Researcher: The target is an oxygen-insensitive NAD(P)H nitroreductase from Bacteroidota.

Target sequence: MNLIEILKWRYATKAYNNIKVTEEKVDQILEAINLSASSCGLQSYRVFVVSNPEIQKKLGADSYNGQIHSCSHLLVFAAFTDISSTYIDNYIAMTEKQRGLDAGALSGFRNGLHSYFSAINEEQKALWAAKQAYIALGTALIAAAELKVDATPIEGFNASIIDAVLGLKEKGLHSTVILALGYRDLEKDYMATMKKVRLPINEMITKVY

Starting minibinder: GEIVFKTKKEFIDFLKEKLGENPEEIIKKAAEIVRRNGGNFEEAEKELSKIIKDKELLEAILDYIIQKNRQIQ

Modeller: Every structure and effect on binding here is computed, so treat each as a plausible guess rather than a measurement.

Researcher: The first round is G39E+Q73W. The binder's G39 makes a backbone hydrogen bond to target Y190, while Q73 grazes target A12, K14 and R198. What happens?

Modeller: The ranking hardly moves, so the starting design remains the template, the best so far and the base for new swaps. E39 rests against target M191, and W73 stays as peripheral as the glutamine, apparently finding no use for its large ring.

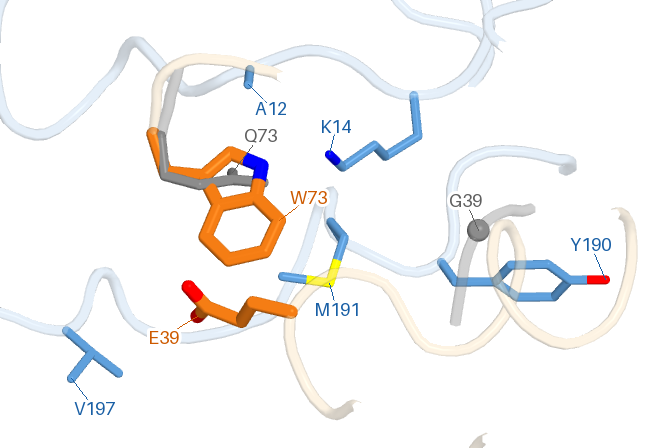
Q73W and G39E near target A12, K14, Y190 and M191, with old side chains gray, new ones orange and target residues blue. Only one of the repeated predictions is pictured each time, with dashes for its possible hydrogen bonds; a bond that most other predictions lack is treated as absent in the text.

Researcher: Next is K8I+Y64F+Q73D. K8 has no stable contact, the binder's Y64 brushes the target's Y64, and Q73 is on the fringe.

Modeller: This ranks higher and becomes the template. I8 lies against target D62, S63 and Y64, with a backbone hydrogen bond to D62, which binder T7 now meets too. F64 and D73 touch only lightly. Isoleucine's added packing is a plausible cause, though the swaps aren't separated.

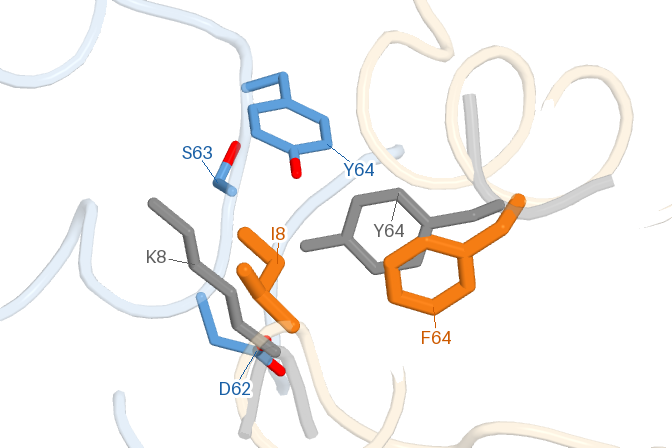
K8I and Y64F beside target D62, S63 and Y64.

Researcher: What about I65L+K68H? I65 skims target Y64. K68 forms a salt bridge with target D62, lies along Y64 and makes backbone hydrogen bonds to Y64 and N65.

Modeller: It is a far poorer predicted binder. L65 sits more firmly on target Y64, but H68 keeps only the bond to N65. Histidine, shorter and mostly neutral, probably cannot replace lysine's reach and charge.

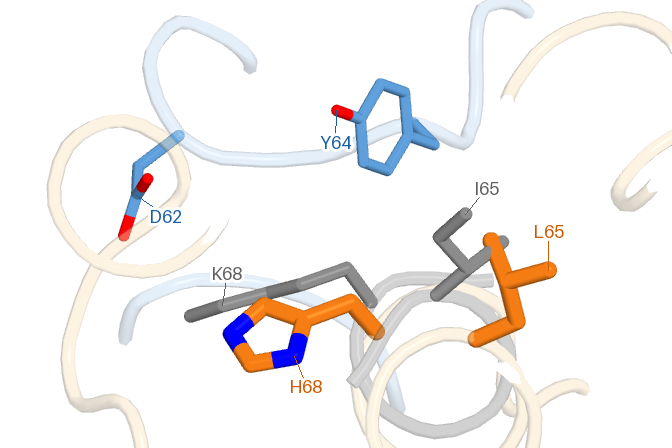
K68H and I65L with target D62 and Y64.

Researcher: And T7Y+I65L+R70Y? T7 touches target D62, and I65 skims Y64. R70 pairs its charge with target E155, and its backbone bonds to N65, E155 and G156.

Modeller: The calculation strongly disfavors it and finds no reliable placement for the binder. Bulky rings may crowd the interface, but there are no trustworthy contacts to show that.

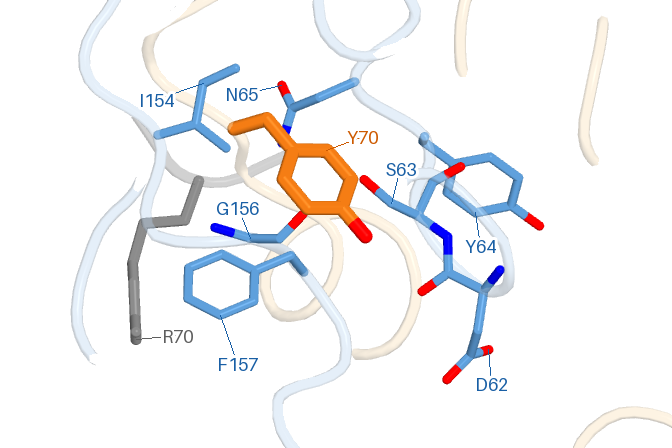
R70Y among target N65, I154, G156 and F157.

Researcher: Then R35K+N69S+R70I. R35 has no lasting contact, N69 grazes target Y64 and N65, and R70 has that salt bridge to E155.

Modeller: It comes out about level, and the template stays. K35 hydrogen-bonds to target Y64's backbone and, through its own backbone, to Y190. I70 loses the salt bridge but retains the packing and backbone bonds. Either the charge is dispensable or the other swaps offset its loss.

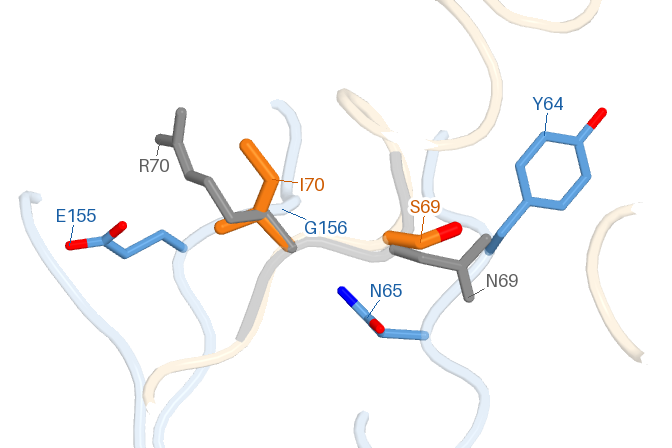
R70I and N69S near target Y64, N65, E155 and G156.

Researcher: How does Q67I+K68D fare? The binder's Q67 just reaches target G156, while K68 engages target D62, Y64 and N65.

Modeller: It ranks far lower, with no dependable pose. Aspartate would put a negative charge near target D62, so repulsion is a reasonable suspect, although Q67I may contribute.

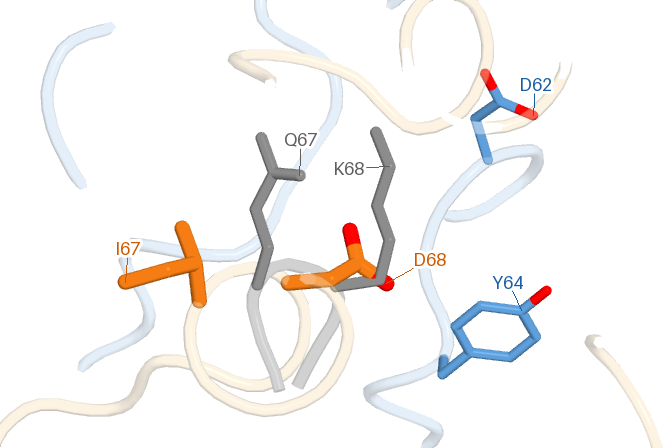
K68D and Q67I with target D62 and Y64.

Researcher: Now N40D+N69S. In this template N40 has no regular partner, and N69 lightly touches target Y64 and N65.

Modeller: The calculation favors this pair, and both carry forward. D40 stays off the target and S69 remains marginal. Binder Q71 regains packing against target N65, while K68 loses its backbone bond there. These small shifts don't explain the gain.

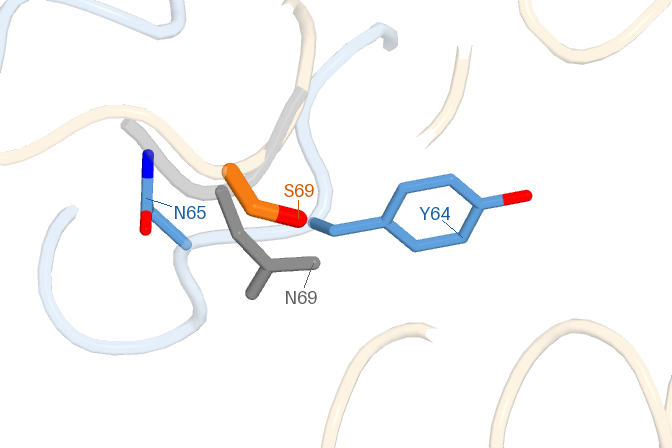
N69S beside target Y64 and N65.

Researcher: What of F5L alone? F5 sits in a binder loop without consistent target contact.

Modeller: It is essentially a tie, so F5 stays. L5 doesn't engage the target either, and binder F64 takes over from A31 in packing against target Y64. The position seems to tolerate a smaller hydrophobic residue.

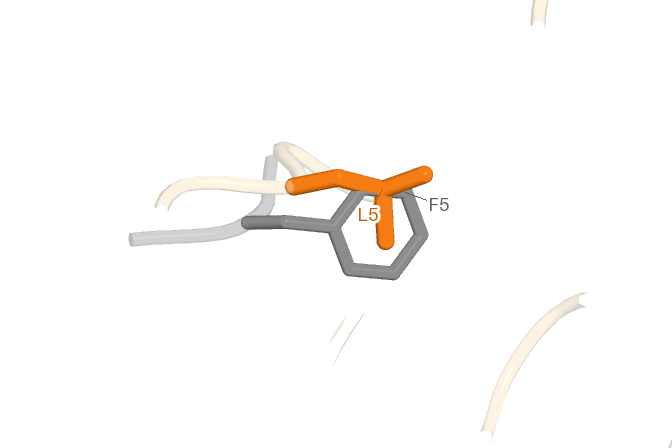
F5L, with no target residue close enough to draw.

Researcher: And K68Q alone? The lysine lies against target D62 and Y64, with a salt bridge to the former and a backbone bond to the latter.

Modeller: That is a poorer predicted binder. Q68 keeps the contacts with target Y64 and hydrogen-bonds to D62's backbone, but the salt bridge is gone. Because this swap is isolated, it suggests that a neutral hydrogen bond cannot substitute for the positive charge.

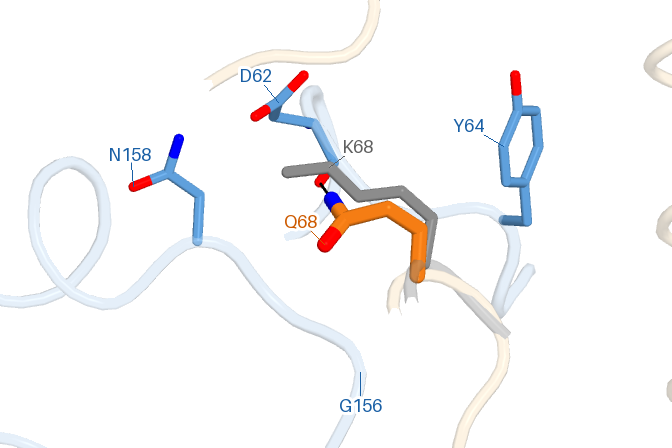
K68Q with target D62, Y64, G156 and N158.

Researcher: Next comes I8D+I12K+Q71L. I8 covers target D62 through Y64, and I12 brushes Y64. Q71 hydrogen-bonds to target K14, N65 and Q67.

Modeller: The design ranks much lower. D8 brings a like charge close to target D62, and K12 finds no partner. L71 fits against target K14, N65, T152 and I154 but lacks glutamine's hydrogen bonds. Repulsion and lost polar contacts could both matter.

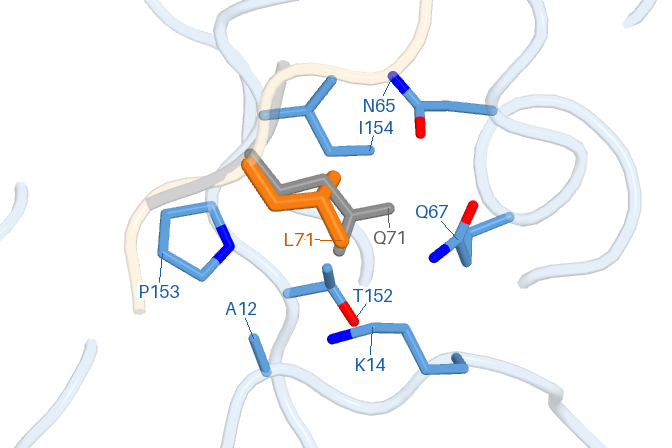
Q71L among target K14, N65, Q67, T152 and I154.

Researcher: What about I8M+K68S+R70V? I8 sits on that same target loop, while K68 and R70 pair with target D62 and E155 respectively.

Modeller: It is heavily disfavored. Both salt bridges disappear, although S68 and V70 still make backbone bonds. M8 loses target S63, and binder T7 leaves D62. Given K68Q, losing the lysine probably accounts for part of the drop.

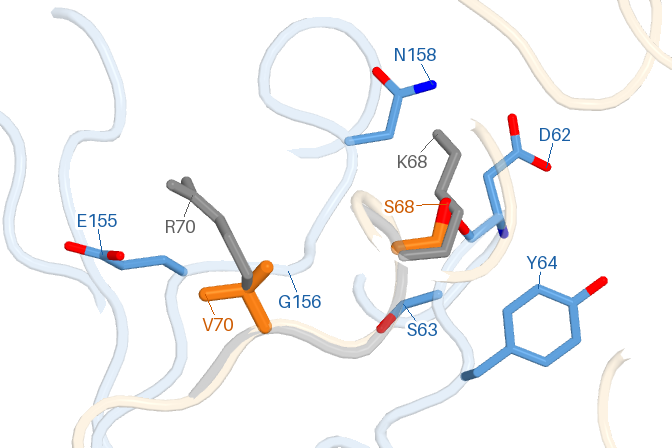
K68S and R70V near target D62, Y64, E155 and G156.

Researcher: Then I12W+R70H+I72Y. I12 grazes target Y64, and R70 holds E155. I72 rests on target P153 and E155, bonding backbone to backbone with P153.

Modeller: Predicted binding is far poorer, and the binder's position is uncertain. The new rings may not fit, but no single swap can be blamed.

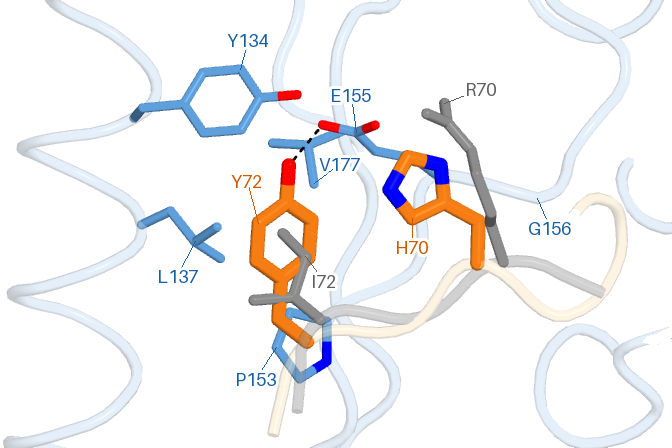
I72Y and R70H with target Y134, L137, P153 and E155.

Researcher: How about I27N+E32D+G38I? I27 leans on target Y64, E32 just reaches Y190, and G38 has no stable contact.

Modeller: This is a better predicted binder and the new template. N27 keeps the packing against target Y64 and adds a hydrogen bond, while binder F64 and I65 close in on that tyrosine. D32 and I38 make no lasting contact, and binder R36 leaves target Y190. A polar partner plus hydrophobic neighbors suits tyrosine, which may explain the combined gain.

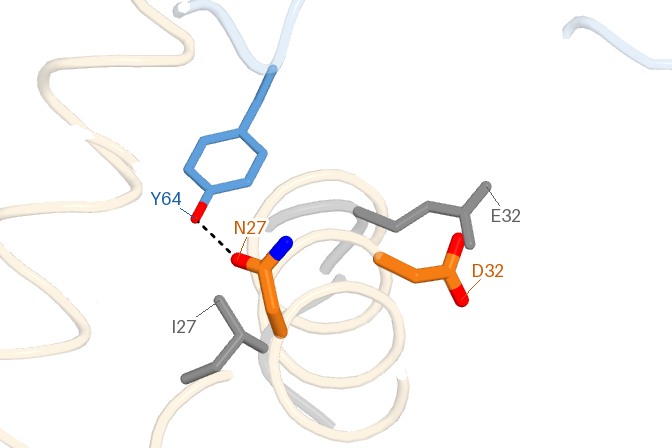
I27N and E32D with target Y64.

Researcher: And I8Y+A31M? I8 contacts target D62, S63 and Y64, and the small A31 sits against Y64.

Modeller: It falls far below the template. M31 still meets target Y64, but Y8 retains only D62. Binder T7 and K68 lose their packing and salt bridge, respectively, with D62. The extra bulk probably disturbs the fit around this loop.

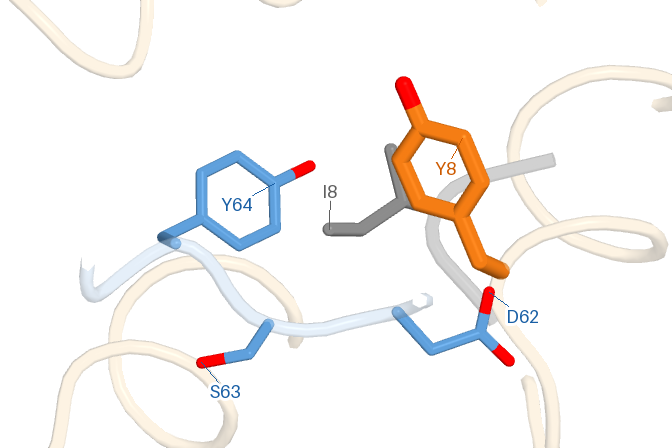
I8Y beside target D62, S63 and Y64.

Researcher: Now I8Y+F11D+K68V. I8 and K68 both contact target D62 and Y64, and F11 skims Y64.

Modeller: The calculation disfavors it sharply and yields no credible pose. Valine cannot form the salt bridge, and aspartate in place of phenylalanine may destabilize the binder's fold, but their shares are unknown.

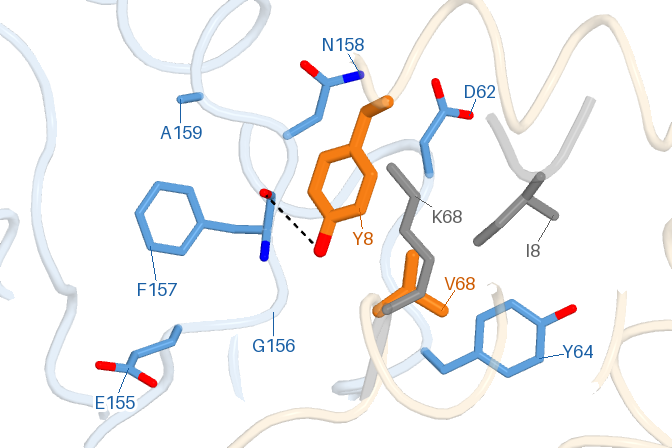
K68V and I8Y near target D62, Y64, G156 and N158.

Researcher: What does R35Q do alone? In the current template, R35 makes a backbone hydrogen bond to target Y190.

Modeller: It ranks higher and joins the template. Q35 keeps that bond and adds one to the backbone of target Y64. The shorter, neutral amide seems well placed to reach it. K35 makes a similar bond in the earlier level round, where companion swaps obscure its effect.

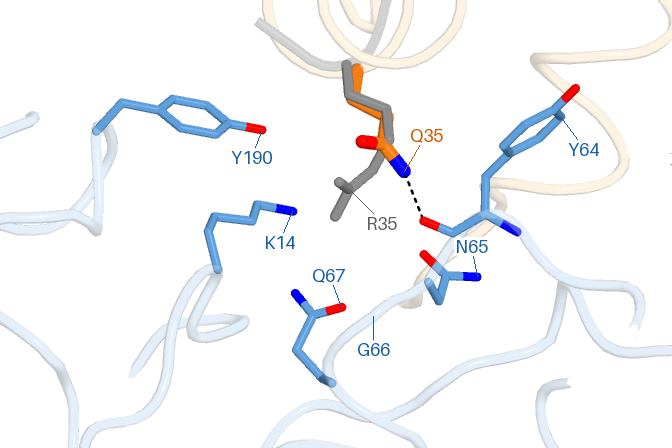
R35Q with target Y64, N65 and Y190.

Researcher: And I12V+N27D+R70I? I12 now has no regular contact, N27 touches and hydrogen-bonds to target Y64, and R70 engages target N65, E155 and G156.

Modeller: That ranks lower, so the template stands. V12 stays off the target, and D27 keeps asparagine's contacts. I70 loses the salt bridge to target E155 and the backbone bond to N65. Those losses may matter, but R70I also appears in a level round, so the other swaps could be responsible.

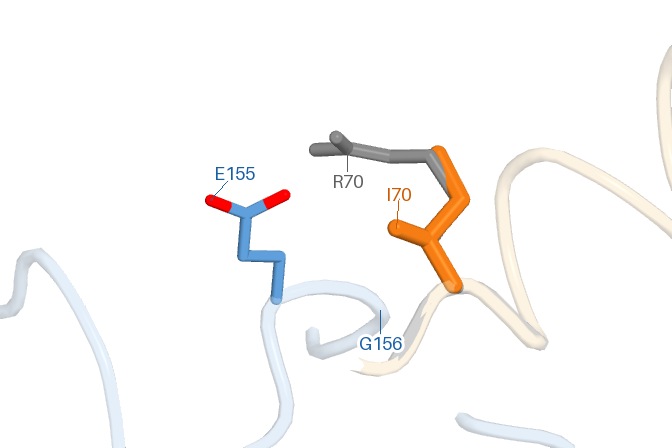
R70I beside target E155 and G156.

Researcher: Which design is best overall?

Modeller: The one carrying K8I+I27N+E32D+R35Q+G38I+N40D+Y64F+N69S+Q73D. It ranks far above the start, with a confidently predicted interface.

Final sequence: GEIVFKTIKEFIDFLKEKLGENPEEINKKAADIVQRNIGDFEEAEKELSKIIKDKELLEAILDFIIQKSRQID

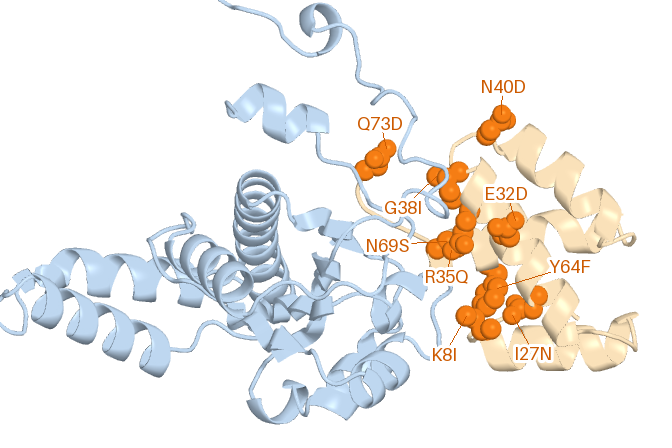
The final complex, with the target pale blue, the binder pale orange and side chains that differ from the start as orange spheres.

Researcher: So what does this target want from a binder?

Modeller: The predictions favor surrounding target Y64 with hydrophobic side chains, here the binder's I8, A31, F64 and I65, plus amides at 27 and 35 that hydrogen-bond to the tyrosine and its backbone. They favor lysine at 68, which lies along that tyrosine and pairs with target D62. Every design replacing it ranks lower, though only K68Q tests it alone.

In the favored designs, the binder's tail also bonds backbone to backbone with target P153, E155 and G156 through R70 and I72, while the polar Q71 reaches target K14, N65 and Q67. The case for a positive charge at 70 is weaker than at 68.

Designs with an acid at binder position 8 or 68, leucine at 71, extra bulk at 8 and 31, or rings at 70 and 72 are disfavored. Those warnings come from combined swaps, so each is tentative.